Mutating a nanobody against a phosphatase domain protein

The target is a phosphotyrosine protein phosphatase I domain-containing protein from Pseudanabaena.

Target sequence: MKNIMFVCKNRTYALMAEAWMRHYVGDAIAINSCGWEDNLSIQDVIQTMDEVGLHISKNDSQLLDNYQPNSFDAVVSLGSTGTRLPDDWMMRQFFDEWLLSPLQPSSINSYRQVRDEIKDRIEVMLMRLEIY

Starting nanobody, numbered sequentially along the chain: QVQLVETGGGLVQAGGSLRLSCAASGNTSDIIVMGWYRQAPGKQRELVAAITRGGSTEYADSVQGRFTISRDNAKNAVYLQMNSLTPEDTAVYFCNALAYDPDTPSNIKFYWGQGTQVTVSS

Backbone model:
């Protein structure tokens, strides 16, 4: 397992997942995040991840169409509703879909809840990855 | 270092139940996930169930609805209640723990118990 992609609509959930996974696996695995839309502010993501000591560097636009699915050993789709990715993204060696609580723009607590839900999902995923 | 001790394995008739227990000792503050793997003769080891410190669980499809994992964080113990057992559940069951260890290349380290035999007779 060398390369992981987290993907969601506007990269919000995916950025949280990237930060948690990188915290646990360090530089041993390349960890990426992307979205298929990019017009949502990530300030609440940055703030809630800072609260747990995981600092996200702002400002890169990372669209799904800019990546080749064959470059990734693991792909995780995240969101509050089911969204089907293109077939070649879903046919990776490891593929999973996480249905998570919705992010509410007017509620920082919704971001904290999702941050902690994603932490638990990442910790379980580590058991499923043969990273040793 | 972490040590894991399993109890509760044995022989049971099909349709029966067993409860496995695993206690962790040592540097347990870094444990983030505990779980159970099993290995049947001639098969690869597979994850059976996992539970995080926060209580989130995952199960193999083959045991969903029949097995229940639970955790006592105060005792650093994990339990596997196994109901409606079939001969296909016959395997050595291993307790394991995933700990955060920043001194390793991957920041995590797995600890394994010695295993306990579960045999389900028809």
């Amino acid at each position: 397992m060398k390369n992981i992609m987290f993907v969601c609509k506007n990269r919000t959930y995916a950025l949280m997942a990237e930060a948690w996974m990188r915290h646990y696996v360090g530089d041993a695995i390349a960890i990426n995040s992307c979205g298929w839309e990019d017009n949502l502010s990530i300030q609440d993501v940055i703030q809630t991840m800072d609260e747990v000591g995981l600092h996200i560097s702002k400002n890169d636009s990372q669209l799904l169409d800019n990546y080749q699915p064959n470059s990734f050993d693991a792909v995780v789709s995240l969101g509050s509703t089911g969204t089907r990715l293109p077939d070649d993204w879903m046919m990776r060696q490891f593929f999973d879909e996480w249905l998570l609580s919705p992010l509410q723009p007017s509620s920082i607590n919704s971001y904290r809840q999702v941050r902690d839900e994603i932490k638990d999902r990442i910790e379980v995923m580590l058991m499923r990855l043969e990273i040793y | 270092q972490v040590q894991l001790v399993e109890t509760g394995g044995g022989l049971v008739q099909a349709g029966g139940s067993l409860r496995l227990s695993c206690a962790a000792s040592g540097n347990t503050s870094d444990i983030i996930v505990m779980g159970w793997y099993r290995q049947a003769p001639g098969k690869q080891r597979e994850l059976v169930a996992a539970i995080t410190r926060g209580g989130s669980t995952e199960y193999a499809d083959s045991v969903q609805g029949r097995f229940t994992i639970s955790r006592d964080n105060a005792k650093n113990a994990v339990y596997l209640q196994m109901n409606s057992l079939t001969p296909e559940d016959t395997a050595v069951y291993f307790c394991n723990a995933l700990a955060y260890d920043p001194d390793t290349p991957s920041n995590i380290k797995f600890y394994w118990g010695q295993g306990t035999q579960v045999t389900v007779s028809s």

All structures and binding effects here are computed predictions, not experimental measurements.

The first variant carries T52R in CDR2, where the binder's Thr52 only grazes target Asp120, Glu123 and Val124. The mutation is predicted to impair binding and is dropped. Arginine rests against Asp120, but the binder's Ser56 loses its packing there, and its Tyr100 loses contact with target His23. Although the charge suits this acidic patch, the long side chain probably disturbs the surrounding fit.

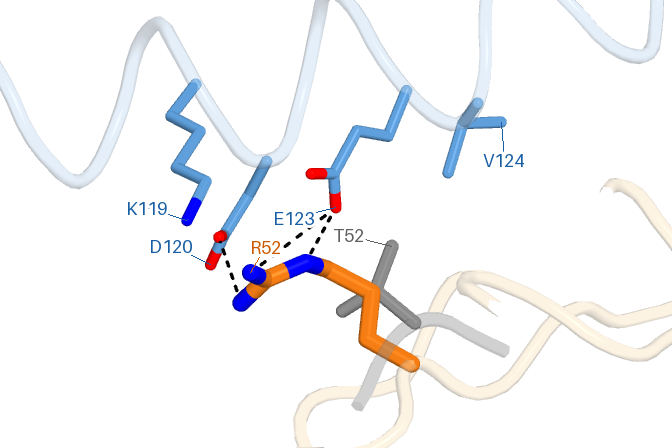
T52R beside target Asp120, Glu123 and Val124, with the old side chain gray, the new one orange and target residues blue. The close-ups each come from a single predicted structure, whose polar contacts are dashed; only those that persist from model to model count as bonds in the text.

Next, T52V joins S106G and F110E in CDR3. The binder's Ser106 lies against target Tyr132, and its Phe110 against Met127 and Tyr132. Predicted binding is essentially unchanged, so the starting design stays. Valine now meets target Glu123 and Val124, while glycine gives up Tyr132 and glutamate loses Met127. Gains and losses may cancel.

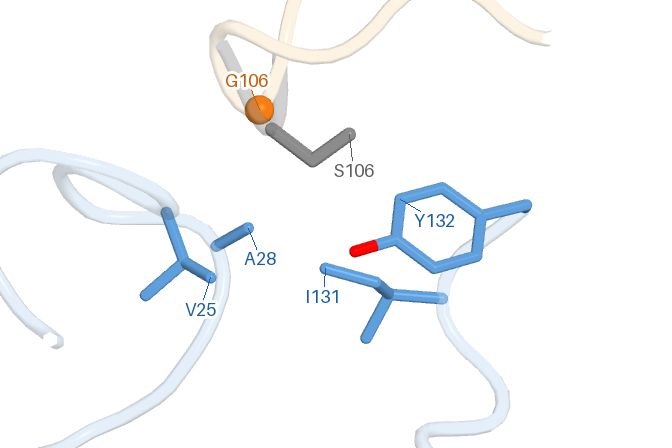
S106G with target Val25, Ala28, Ile131 and Tyr132.

G35W in CDR1 and A50Q in CDR2 enlarge two residues facing target Met127, which the glycine skims and the alanine contacts directly. Together they are predicted to impair binding severely, and neither is kept. No reliable bound arrangement emerges. Crowding around Met127 is a plausible cause, though either mutation could be responsible.

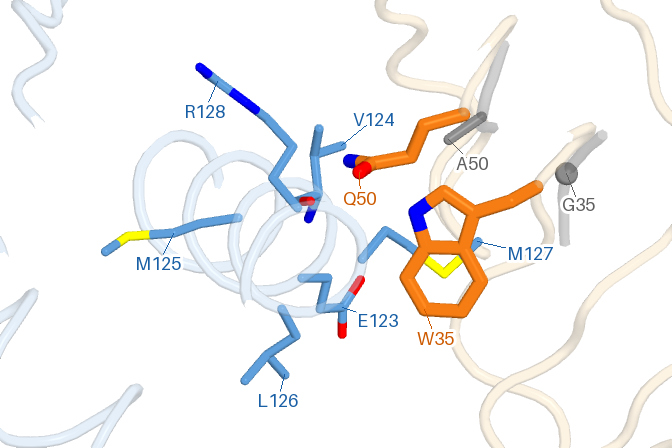
G35W and A50Q laid onto the earlier design's pose, with target residues Glu123 through Arg128.

I32L changes a CDR1 residue that sits against target Tyr24 and Glu123. It makes no appreciable difference to predicted binding, and Ile32 stays. Leucine touches the same partners, suggesting that this site accepts either branching pattern in a hydrophobic side chain of this size.

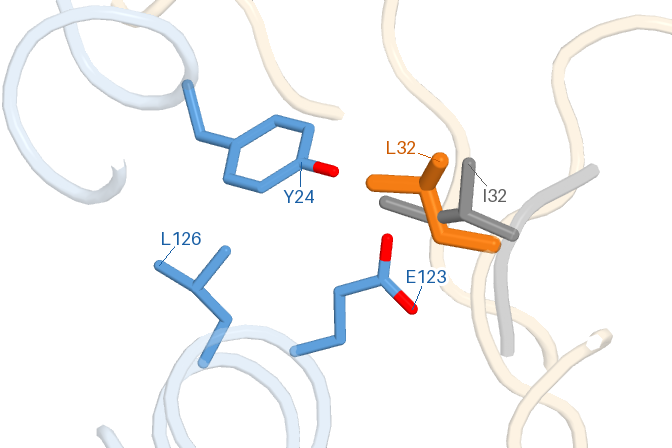
I32L with target Tyr24, Glu123 and Leu126.

In CDR3, L98N replaces a leucine that contacts Leu126 on a target helix. This is predicted to impair binding greatly and is discarded. The variant cannot be placed on the target with confidence. Asparagine is close to leucine in size, so the likely problem is a polar amide where two hydrophobic side chains used to meet.

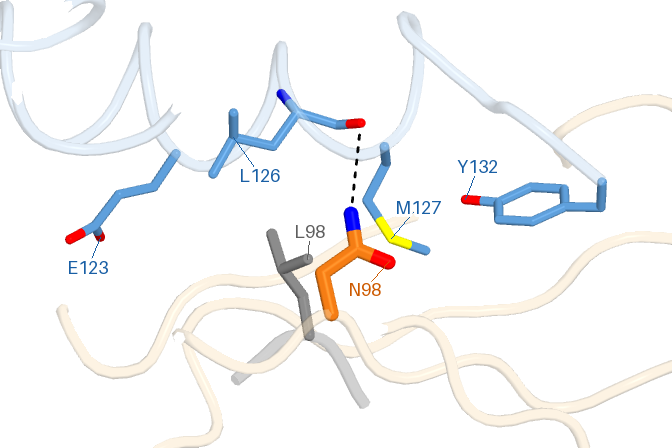
L98N with target Leu126, Met127 and Tyr132.

Another variant combines I32L with L98F and P105I. Besides the sites facing target Tyr24 and Leu126, it alters a CDR3 proline that brushes target Val25 and Ala28. The set is predicted to impair binding sharply and is dropped, with no dependable complex to inspect. Since I32L alone is tolerated, suspicion falls on the bulkier ring at 98 or the loss of proline's backbone constraint.

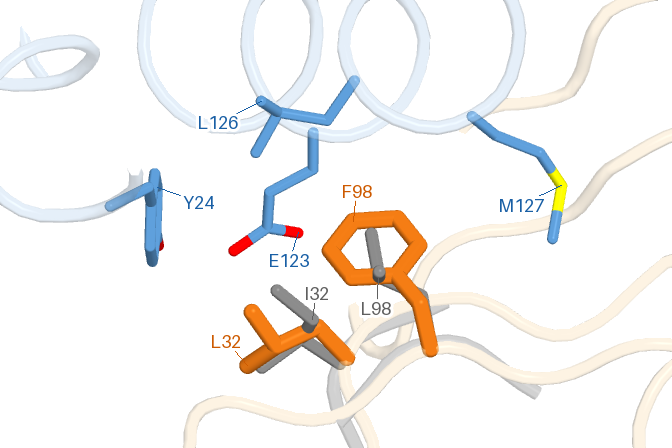
L98F and I32L with target Tyr24, Glu123, Leu126 and Met127.

S56T and F110H come as a pair. In CDR2, Ser56 hydrogen-bonds to target Asp120, while the binder's Phe110 leans on Met127 and Tyr132. The pair is predicted to improve binding and gives the best design so far. Threonine preserves the Asp120 bond, and histidine keeps Tyr132 while bonding to the backbone of target Ile131. The binder's Arg45 also gains a hydrogen bond to Tyr132. These polar contacts may help, but neither mutation can be credited alone.

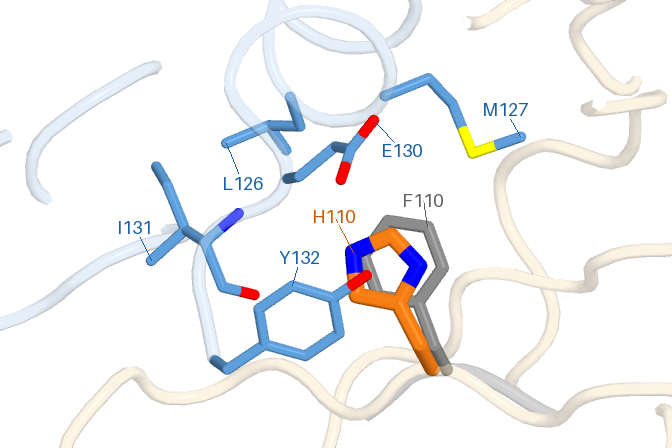
F110H with target Met127, Ile131 and Tyr132.

H110V then replaces that histidine, the partner of target Ile131 and Tyr132. Valine is predicted to improve binding further and is carried forward. It still touches Tyr132, although the hydrogen bonds from binder residues 110 and 45 disappear. Meanwhile the binder's Thr52 gains a hydrogen bond to target Asp120, and its Leu98 reaches Tyr132. A smaller side chain may let the whole interface settle more favorably.

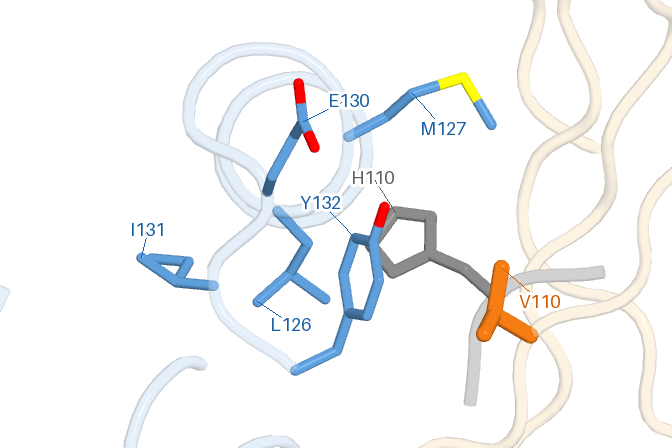
H110V with target Met127, Ile131 and Tyr132.

T56N alters the threonine that both contacts and hydrogen-bonds to target Asp120. The prediction is impaired binding, so Thr56 stays. Asparagine bonds to the backbone of Asp120 instead and adds contact with target Val124. The amide may fit less comfortably, but the contacts do not clearly explain the loss.

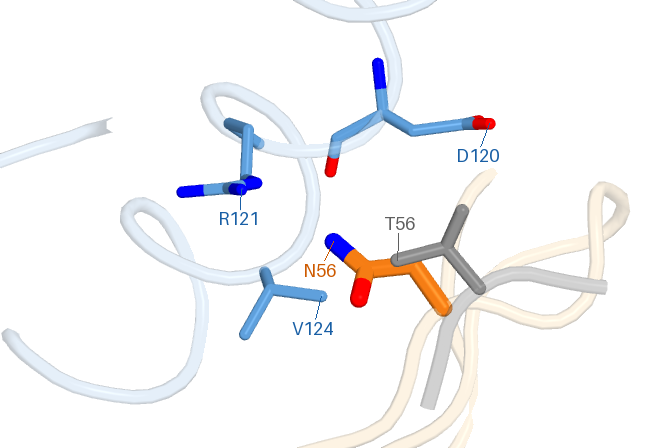
T56N with target Asp120, Arg121 and Val124.

T52R is now applied to the best design so far, in which Thr52 hydrogen-bonds to target Asp120. Here it is predicted to impair binding severely and is again dropped. No trustworthy binding arrangement is found. The penalty may be larger this time because arginine removes an established bond and has less room.

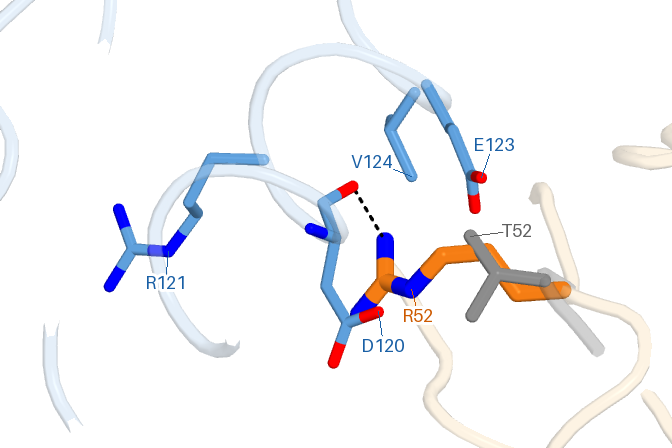
T52R with target Asp120, Arg121, Glu123 and Val124.

Y100I, N107L and V110S all fall in CDR3. Tyr100 lies against target His23 and Tyr24, Asn107 touches Tyr24 and bonds to the His23 backbone, and Val110 meets target Tyr132. Predicted binding stays about level, and none is retained. Isoleucine keeps only Tyr24 and leucine finds no lasting partner, but serine adds a hydrogen bond to Tyr132. That bond may offset the losses, or the lost contacts may matter little.

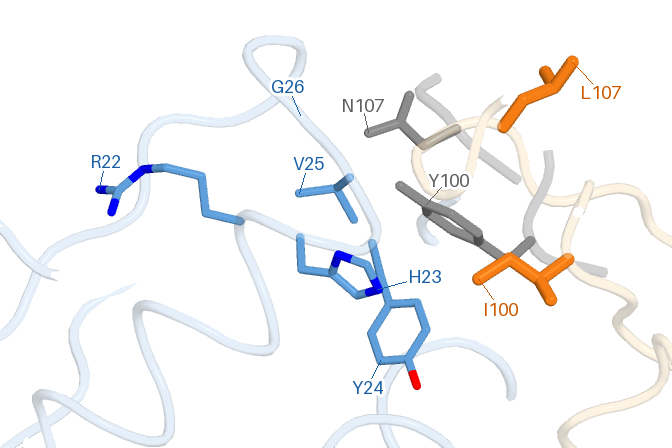
N107L and Y100I with target His23, Tyr24 and Gly26.

G35N, T56N and Y100F change binder residues beside target Met127, Asp120 and the His23 and Tyr24 pair, respectively. This combination is predicted to impair binding greatly and is set aside. Its placement is too uncertain to read contacts from. T56N is already unfavorable alone, and a side chain at 35 may add crowding, though the effects cannot be separated.

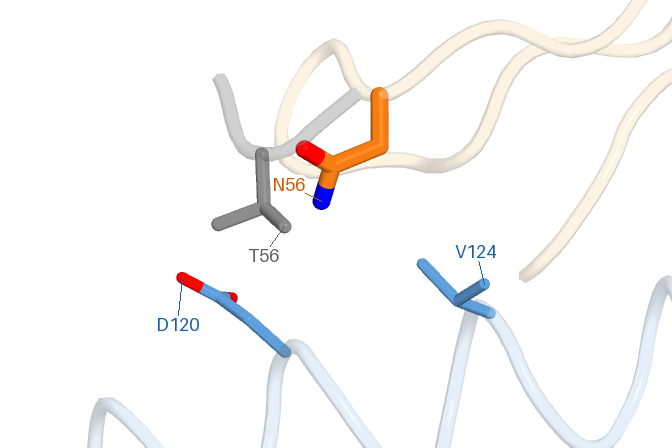
T56N with target Asp120 and Val124.

E58D and N107G each shorten a side chain. In CDR2, Glu58 touches target Val124 and forms a salt bridge with Arg128, while the binder's Asn107 engages His23 and Tyr24. Binding is predicted to be much the same, and the variant is not kept. Aspartate preserves both interactions, so the charge may matter more than its reach. Glycine loses the bond to the His23 backbone, which appears dispensable.

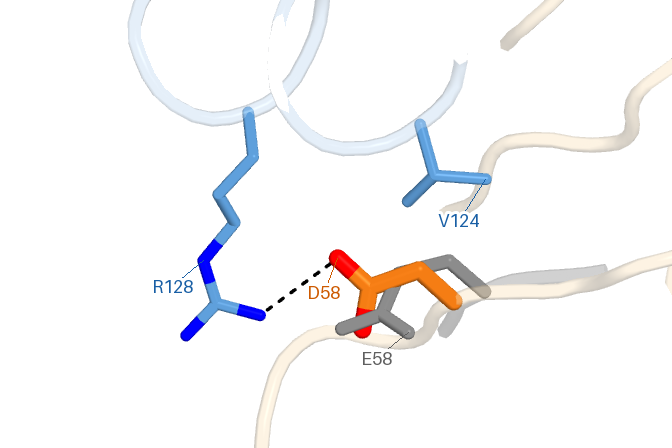
E58D with target Val124 and Arg128.

G35M, E58W and V110K replace the glycine near target Met127, the glutamate paired with target Arg128 and the valine against target Tyr132. Predicted binding is severely impaired, and all are discarded. The modelled binder shifts: tryptophan contacts target Met127 and Ile131, lysine pairs with target Glu130, and methionine has no consistent partner. The bridge to Arg128 is gone, as is the hold of binder framework residue Tyr37 on Met127. The new contacts apparently cannot repay those losses.

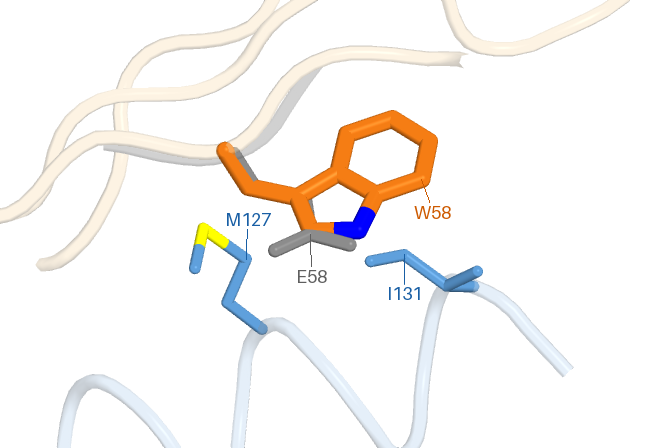
E58W with target Met127 and Ile131, with the old binder laid onto the new pose.

S106P changes a CDR3 serine that by now only skims target Tyr24, Val25 and Tyr132. It is predicted to improve binding and is kept. Proline itself makes no persistent target contact. However, the binder's Tyr100 takes over from Asn107 in bonding to the backbone of target His23, and its Ile108 reaches target Leu126. Proline restricts the backbone, so it probably helps by shaping the loop.

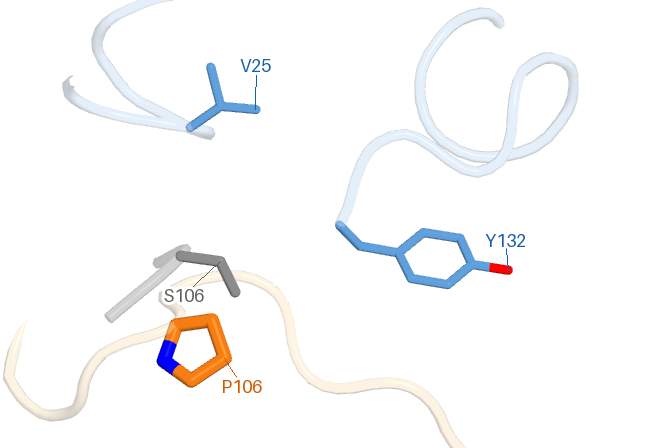
S106P with target Val25 and Tyr132.

T52S, T56Y and N107Y replace both threonines that hydrogen-bond to target Asp120, along with an asparagine now only brushing target Tyr24. Together they are predicted to improve binding, and all are retained. Serine keeps its Asp120 bond and also meets target Glu123. Tyr56 gives up its bond but spreads across target Asp120, Arg121 and Val124, while Tyr107 covers target Tyr24 and Gly26. The binder's Arg53 adds a backbone hydrogen bond to Glu123. Broader aromatic contact may explain the gain, although no mutation is tested separately.

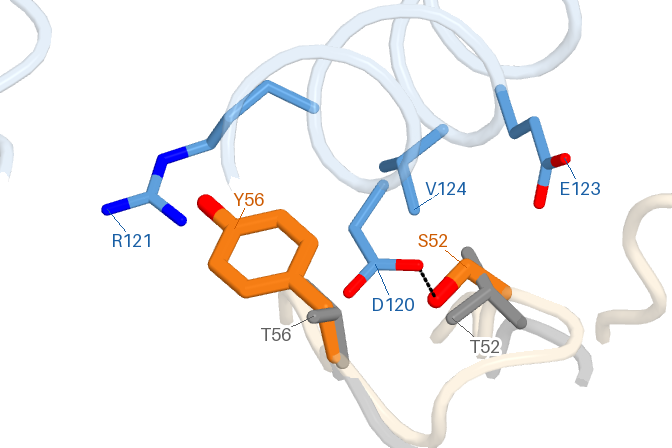
T52S and T56Y with target Asp120, Arg121, Glu123 and Val124.

That variant is the best overall. It carries T52S, S56Y, S106P, N107Y and F110V, which together are predicted to improve binding greatly over the start, with a confidently modelled interface.

Final sequence: QVQLVETGGGLVQAGGSLRLSCAASGNTSDIIVMGWYRQAPGKQRELVAAISRGGYTEYADSVQGRFTISRDNAKNAVYLQMNSLTPEDTAVYFCNALAYDPDTPPYIKVYWGQGTQVTVSS

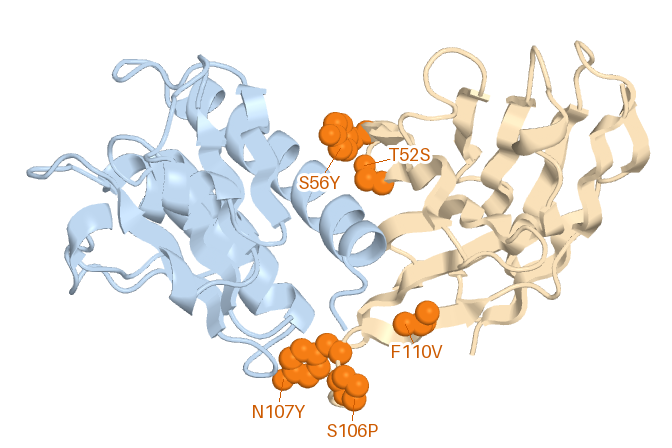
The whole final complex, with the target pale blue, the binder pale orange and side chains that differ from the start as orange spheres.

The predictions favor a binder that fits closely along the target's helical stretch from Asp120 to Arg128. At its hydrophobic center, binder Val33, Tyr37, Leu47, Ala50 and Leu98 cover target Val124, Leu126 and Met127. Polar contacts hold the ends: a small hydroxyl side chain at binder position 52 bonds to Asp120, and an acidic one at 58 pairs with Arg128. Isoleucine or leucine serves at 32.

Toward target Tyr24 and Tyr132, the predictions favor a CDR3 with proline at 106 and a compact valine at 110, with Tyr100 and Ile108 supplying further contact. Tyrosines at binder positions 56 and 107 are favored as a set with Ser52.

They argue against arginine at 52 and asparagine at 56 or 98. Gly35 is also safest left alone, since every variant that enlarges it is predicted to bind far worse, although each carries other mutations too.